The target was a bacterial PilZ domain-containing protein, or possibly one domain of it: MDKNRLIPGRRYLHVRQCMIGGILHEAERWIRCVDVTATGAVFSRDYEAPFELTDAQIARELREGHDR

The starting binder was a nanobody (VHH): QVQLVETGGGLVQAGGSLRLSCAASGRLSSDTAFAWFRQAPGTEREFVALIFHAGNAFYADSVKGRFVISRDNDKNMAYLQMNSLKSEDTAIYYCGAIEPGAGRNYFAAEDYDYWGQGTQVTVSS

Predicted structure:
Amino acid sequence: MDKNRLIPGRRYLHVRQCMIGGILHEAERWIRCVDVTATGAVFSRDYEAPFELTDAQIARELREGHDR
Amino acid sequence: QVQLVETGGGLVQAGGSLRLSCAASGRLSSDTAFAWFRQAPGTEREFVALIFHAGNAFYADSVKGRFVISRDNDKNMAYLQMNSLKSEDTAIYYCGAIEPGAGRNYFAAEDYDYWGQGTQVTVSS
Repeated sequence: MDKNRLIPGRRYLHVRQCMIGGILHEAERWIRCVDVTATGAVFSRDYEAPFELTDAQIARELREGHDR
Repeated sequence: QVQLVETGGGLVQAGGSLRLSCAASGRLSSDTAFAWFRQAPGTEREFVALIFHAGNAFYADSVKGRFVISRDNDKNMAYLQMNSLKSEDTAIYYCGAIEPGAGRNYFAAEDYDYWGQGTQVTVSS
């Protein structure tokens, strides 16, 4: 998704491809935007340690979700 | 360069409250996050609380529900309101500033870019 559409406080669907038993799967989880930075954005899952996705990861791995 | 100055430390009775302030001066990016860490004698600096520029905050389990971190982005100030203080909260409290980045551990003192001098908080029983 476009990084410029990120809003701190909102949740987004984080999608990564992974191999399980030799079969390609998509792993999906909801993450919350914590802050938007010059090189990416900071996210968290509940109150776990925050982590950054880079601009490239946001573009490739993040999808817009419903406002929740 | 960036300078951080903590104020508000002191001696307080158990069950009491204190408010720490951290004044940041110099050139900080708008991405800068602020945190409070603490260090008791014979220990490493321990994460206490963290706040991002957008206002989202994170706390160590030992202080959740008792401490509140806040910031004033216009004044480049960060604050720590400490309530229901216990003797185990006795430590030197440090204000830290960190630039967000890939691979950064916001809960690890070694990843922080700037530190204040620290302010002593002593909780008497």

The site lay mostly on strands and loops of the target. With each chain numbered sequentially, it comprised a nonpolar patch of Val34, Val42 and Pro50, together with polar residues such as Asp35, Thr37, Ser44 and Glu52. The binder covered the patch with aromatic side chains from CDR2 and CDR3, while CDR1 met the target's Thr37 and Ala38. All structures and outcomes described here came from computation, and no affinity was measured.

The first candidate carried A102R/G103K in CDR3, where Ala102 had only grazed the target's Glu52 and Gly103 had made no lasting contact. Probably, by the prediction, the pair left the binder holding the target more tightly, and it became the working design. Arg102 still only grazed Glu52 and Lys103 found no steady partner, but the binder's Tyr106 gained a hydrogen bond to that glutamate. Positive charge near an acidic residue may have helped, though neither change could be credited alone.

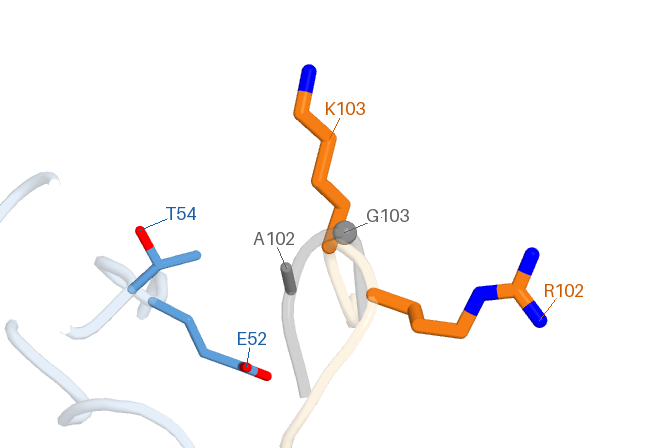
A102R/G103K beside target Glu52 and Thr54, with old side chains in gray, new ones in orange and target residues in blue. In every panel, a dashed line is a polar contact in that particular model; the discussion ignores those that don't recur across predictions.

P100V replaced a CDR3 proline that rested against the target's Thr37 and Val42. Were the binder to take on this change, the predicted result would be a loss of binding, so the proline stayed. Valine kept the contact with Thr37 but not with Val42. The proline ring may have both fitted this spot and restrained the loop in a useful shape.

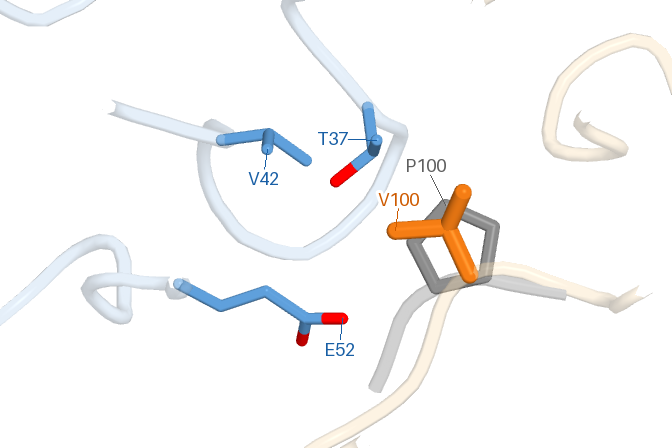
P100V with target Thr37, Val42 and Glu52.

P100L/R102H exchanged the same proline along with the binder's Arg102, which lay at the fringe of target Glu52. The computed verdict was a large regression from the working design. Leucine reached the target's Asp35, Thr37 and Val42, His102 made a backbone hydrogen bond to Glu52, and binder Phe58 picked up target Tyr47. However, binder Ala54 lost its contact with Asp35, and binder Tyr106 its bond to Glu52. The added contacts apparently did not make up for a disturbed loop, although the two changes could not be separated.

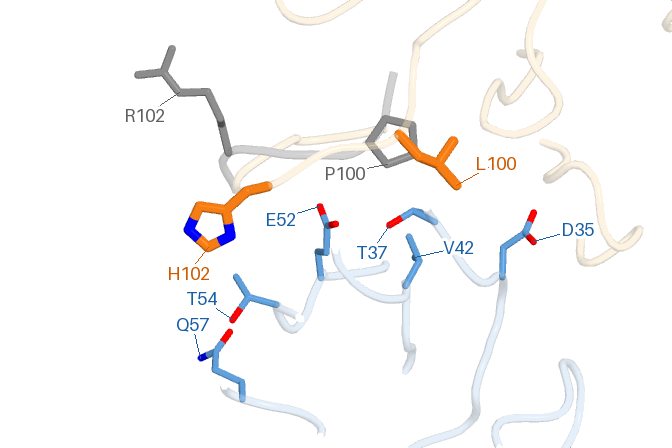
P100L/R102H with target Asp35, Thr37, Val42, Glu52, Thr54 and Gln57.

D31Y/G101Y placed tyrosines in CDR1 and CDR3. The binder's Asp31 had touched target Thr37 and hydrogen-bonded to the backbone of Ala38, while the backbone of Gly101 had bonded to target Glu52. The modelled pair probably left the binder holding less tightly, and it was set aside. Tyr31 lay against the target's Val36, Thr37 and Ala38 without the hydrogen bond, whereas Tyr101 kept its backbone bond. Binder Ala54 and Pro100 also drew away from target Asp35 and Val42, respectively. Either the missing bond or the added bulk could have been responsible.

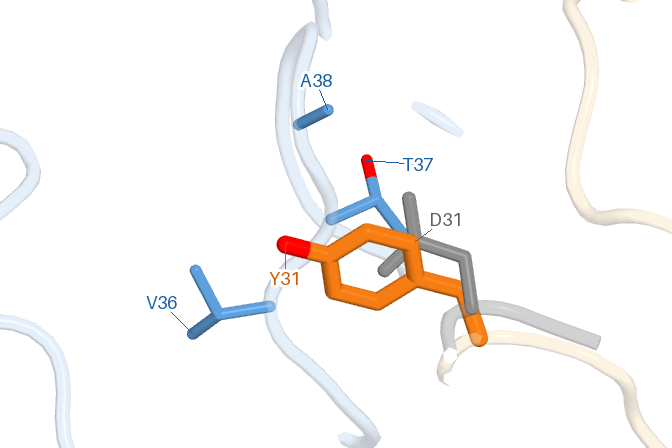
D31Y with target Val36, Thr37 and Ala38.

F52R altered CDR2, where Phe52 sat among the target's Val34, Asp35, Val42 and Pro50. Were the binder to adopt it, the expected result would be a severe loss of binding, and the working design stood. The candidate could not be placed reliably on the target, so no new contacts could be read. A charged, flexible side chain was presumably a poor substitute for a ring on this largely nonpolar surface, even with Asp35 nearby.

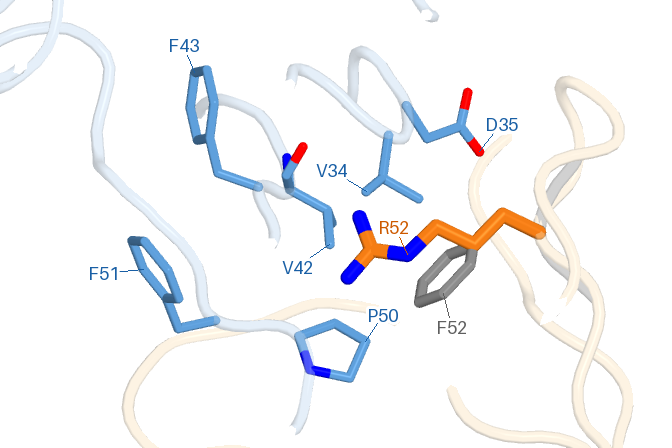
F52R laid onto the earlier design's pose, with target Val34, Asp35, Val42, Phe43, Pro50 and Phe51.

Y106F removed the hydroxyl from a CDR3 tyrosine that lay on target Pro50 and hydrogen-bonded to Glu52. The prediction registered an improvement on the working design, and the change was carried forward. Phe106 now pressed against the target's Val42, Pro50 and Glu52. The binder's Lys103 also became engaged, forming backbone-mediated hydrogen bonds with Glu52 and a bond to target Gln57. Without its hydroxyl, the ring may have settled further onto the nonpolar patch and let the neighbouring loop approach the glutamate.

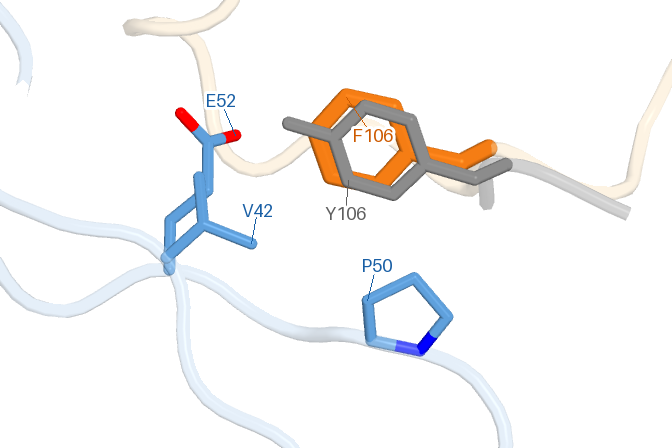
Y106F with target Val42, Pro50 and Glu52.

F52V put a small branched side chain in place of the binder ring that spanned target Val34, Asp35, Val42 and Pro50. In the model this probably left the binder holding far less tightly, and it was not kept. No dependable binding geometry emerged. Since valine is also nonpolar, the result suggested that the position needed the reach or flat shape of phenylalanine as well as its hydrophobicity.

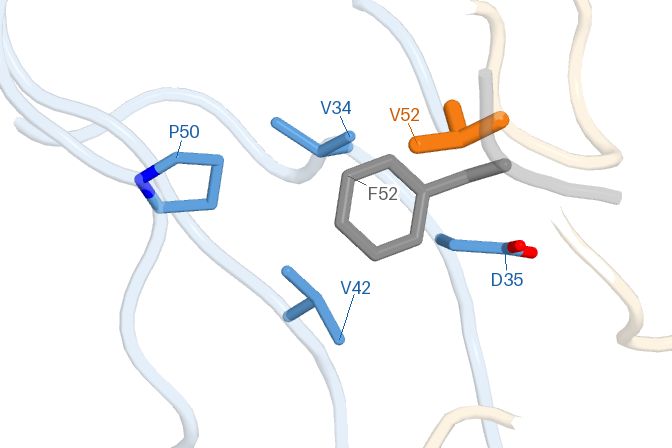
F52V with target Val34, Asp35, Val42 and Pro50.

F52W/N56T enlarged that ring and also replaced Asn56, a CDR2 residue that touched target Val34 and hydrogen-bonded to its backbone. Were the binder to take on both, the computed result would be a large loss of binding, so neither was retained. The arrangement of the complex was too uncertain to interpret. Tryptophan may have been too bulky for the space, but the threonine could also have contributed.

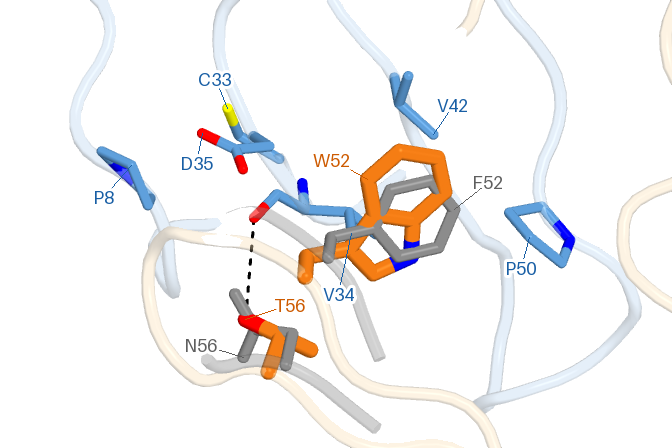
F52W/N56T with target Pro8, Cys33, Val34, Asp35, Val42 and Pro50.

F52T set a small polar residue where the binder's phenylalanine had covered the nonpolar patch. Against the working design, this was predicted to be a steep regression, and the candidate was dropped. It had no trustworthy position on the target. Threonine resembles valine in shape, and it likely left the same surface uncovered while adding a hydroxyl that would be costly to bury.

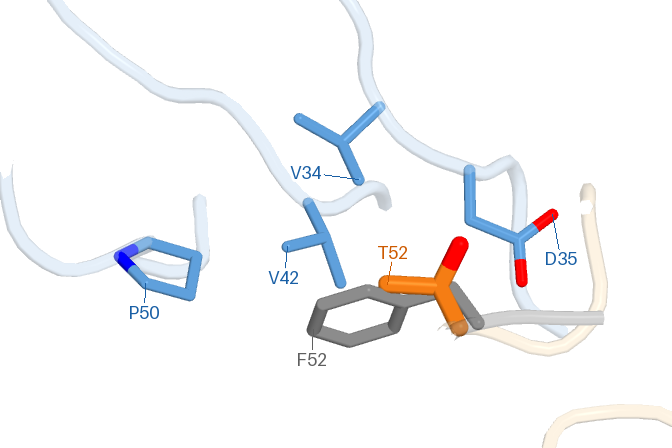
F52T laid onto the earlier design's pose, with target Val34, Asp35, Val42 and Pro50.

D31E lengthened the CDR1 aspartate that touched target Thr37 and bonded to the backbone of Ala38. Probably, as computed, it left the binder holding less tightly, and aspartate remained. Glu31 preserved both interactions and also leaned on Ala38, so the contacts did not explain the decline. One possibility was the greater cost of fixing a longer, more flexible side chain in place.

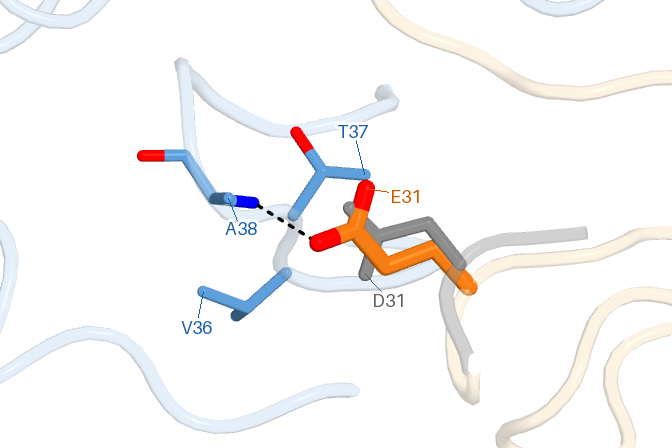
D31E with target Val36, Thr37 and Ala38.

F52D/K103R changed both the binder's ring on the nonpolar patch and its Lys103, which bonded to target Glu52 and Gln57. Were the binder to carry this pair, a major loss of binding would be expected, and the working design was left as it was. The prediction gave no credible complex. A carboxylate on a nonpolar surface seemed the likelier cause, given the earlier single changes at binder position 52, and the effect of the arginine remained unknown.

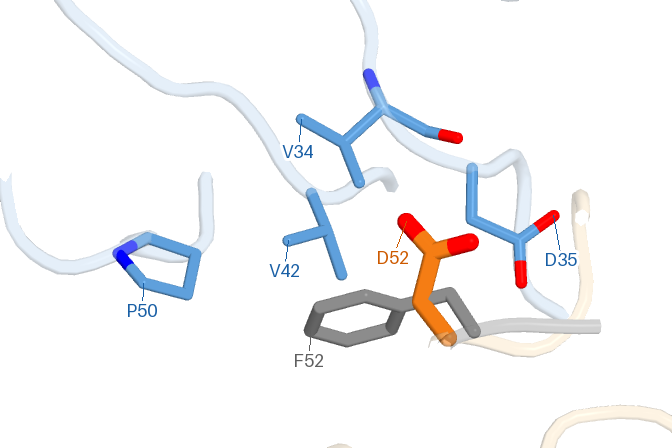
F52D laid onto the earlier design's pose, with target Val34, Asp35, Val42 and Pro50.

G101D added an acidic side chain to the CDR3 glycine whose backbone bonded to target Glu52. The computed outcome was a large step back from the working design, which kept its glycine. Asp101 retained the backbone bond, but the binder's Lys103 lost its bonds to the backbone of Glu52 and to target Gln57. Repulsion from the glutamate, or the loss of a conformation easily available only to glycine, may have shifted the loop.

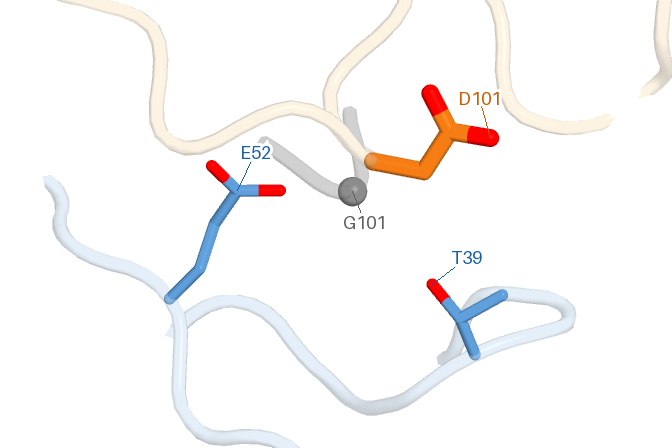
G101D with target Thr39 and Glu52.

F58W/K103D replaced Phe58, a CDR2 residue lying across target Val34, Ser44 and Pro50, and reversed the charge of the lysine that bonded to target Glu52 and Gln57. By the prediction, the pair probably loosened the binder's hold, and it was not adopted. Trp58 kept the old contacts and added a hydrogen bond to the backbone of target Glu48. Asp103 kept only its own backbone bond to Glu52 and brought a negative charge close to that residue. This repulsion was a plausible cause, although tryptophan was not tested alone.

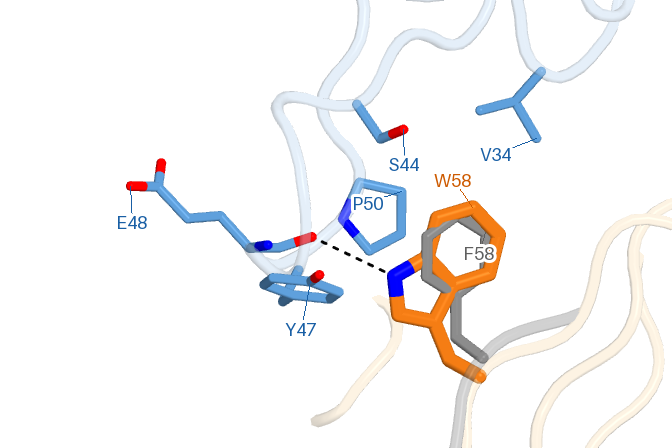
F58W with target Val34, Ser44, Tyr47, Glu48 and Pro50.

F52E/F106W changed two binder phenylalanines that both touched the target's Val42 and Pro50. Were the binder to accept these changes, the modelled result would be a sharp loss of binding, so both phenylalanines stayed. No binding mode could be assigned with confidence. The glutamate likely suited the nonpolar patch poorly, and its presence prevented any separate judgement of Trp106.

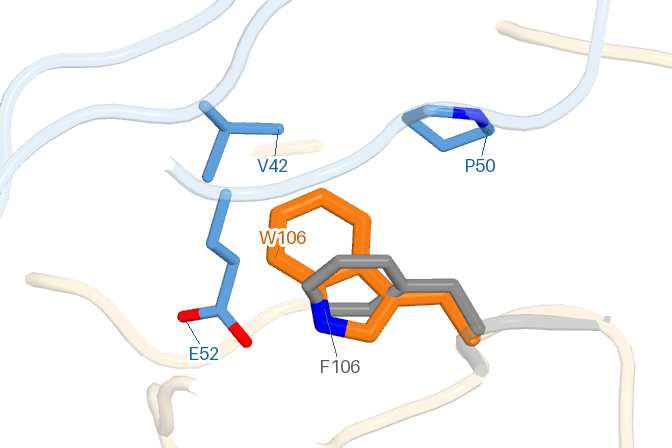
F106W laid onto the earlier design's pose, with target Val42, Pro50 and Glu52.

N56M replaced the CDR2 asparagine that touched target Val34 and bonded to its backbone. The predicted verdict was an improvement on the working design, and methionine was carried forward. Met56 gave up the hydrogen bond but lay along the target's Arg32, Val34 and Tyr47. Its long, flexible, nonpolar side chain appeared to extend the buried surface, which may have been worth more than a polar bond made in competition with water.

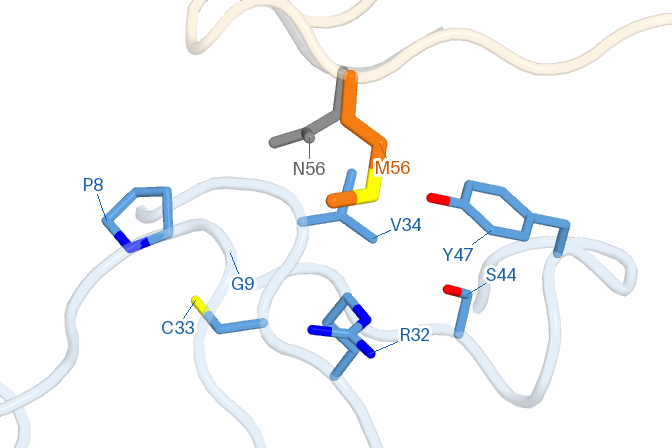
N56M with target Pro8, Gly9, Arg32, Cys33, Val34, Ser44 and Tyr47.

F58L/K103E altered the binder's Phe58, by then touching target Val34, Ser44, Tyr47 and Pro50, and the lysine bonded to target Glu52 and Gln57. The computed pair probably left the binder holding much less tightly, and it was discarded. Leu58 reached only Pro50, Glu103 kept only its own backbone bond to Glu52, and binder Met56 lost target Arg32. Reduced packing and an acid placed near the target's glutamate could both have played a part.

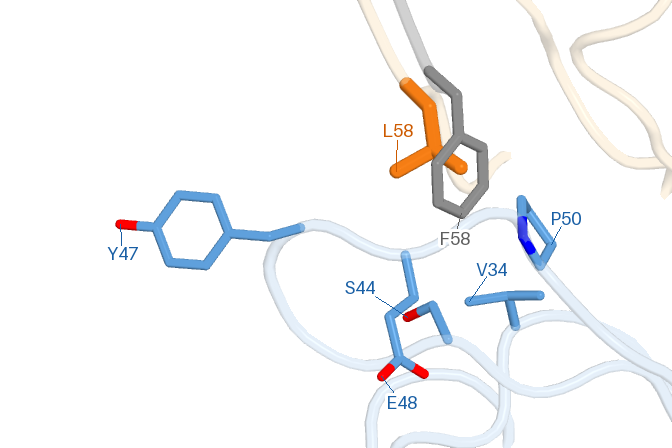
F58L with target Val34, Ser44, Tyr47, Glu48 and Pro50.

F58Y/K103P added a hydroxyl to the same ring and put proline in place of the same hydrogen-bonded lysine. Were the binder to take these on, the predicted result would be a heavy loss of binding, and the working design was unchanged. Tyr58 touched target Val34 and Pro50 and bonded to Ser44, but no longer met Tyr47. Pro103 had no persistent contact, binder Arg104 lost a backbone bond to target Glu52, and binder Met56 lost target Arg32. Proline, which restricts the backbone and lacks an amide hydrogen, likely disrupted the pairing with Glu52, though the tyrosine may have shared the blame.

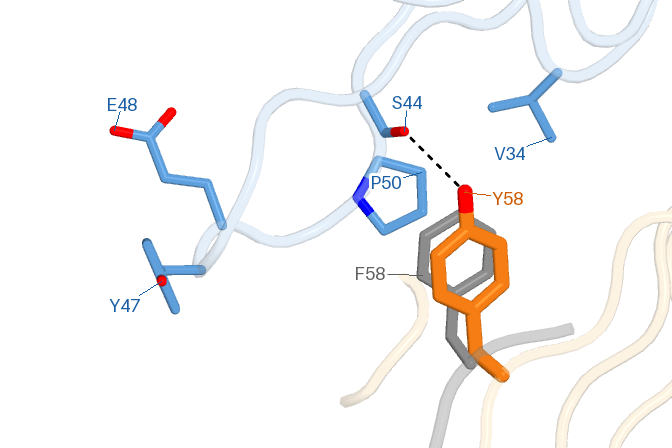
F58Y with target Val34, Ser44, Tyr47, Glu48 and Pro50.

F58I changed only the binder ring that covered target Val34, Ser44, Tyr47 and Pro50. The computation marked it as a large regression from the working design, and it was not kept. Ile58 touched Pro50 alone. The binder's Met56 exchanged target Arg32 for Gly9, and its Lys103 lost the bonds to target Gln57 and the backbone of Glu52. These distant effects of a single change suggested that the ring helped to seat the whole binder.

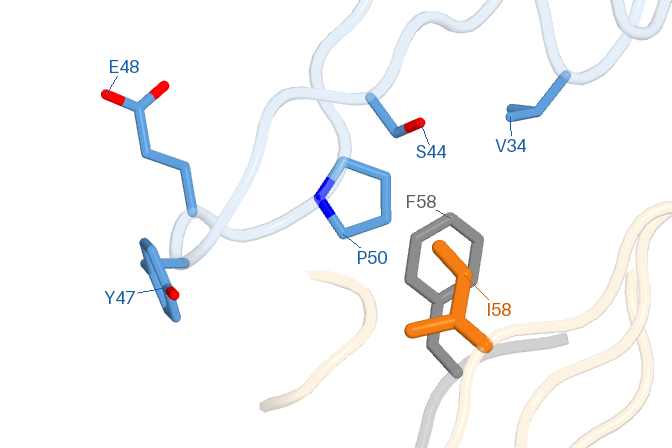
F58I with target Val34, Ser44, Tyr47, Glu48 and Pro50.

The best design overall carried N56M/A102R/G103K/Y106F, had a confidently modelled interface and was predicted to bind far better than the starting nanobody: QVQLVETGGGLVQAGGSLRLSCAASGRLSSDTAFAWFRQAPGTEREFVALIFHAGMAFYADSVKGRFVISRDNDKNMAYLQMNSLKSEDTAIYYCGAIEPGRKRNFFAAEDYDYWGQGTQVTVSS

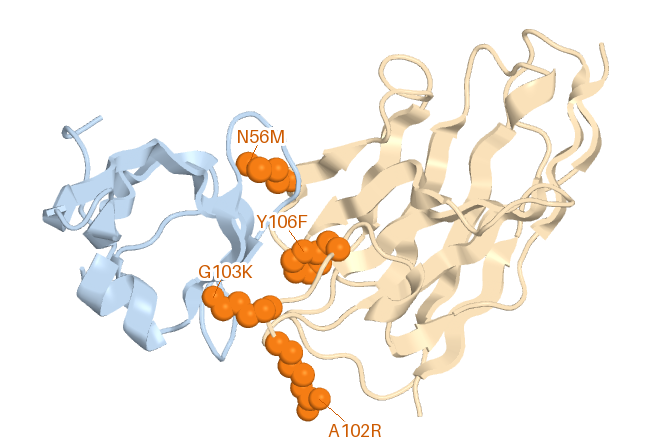
The whole final complex, with the target in pale blue, the binder in pale orange and the side chains of N56M/A102R/G103K/Y106F as orange spheres.

On this target, the predictions favored phenylalanines at binder positions 52, 58 and 106, covering the target's Val34, Val42 and Pro50, with a methionine at 56 extending the contact to target Arg32 and Tyr47. Binder Phe52 appeared the least tolerant, since every candidate that replaced it fared far worse, and smaller aliphatic residues at 58 gave up most of the ring's packing. Around this core, the predictions preferred the short Asp31 in CDR1 and a CDR3 that kept Pro100 and Gly101, carried the basic pair Arg102 and Lys103, and could hydrogen-bond to the target's Glu52 and Gln57. They argued against small or charged residues at binder position 52 and an acid at 101 and, on the less direct evidence of paired changes, against an acid or a proline at 103.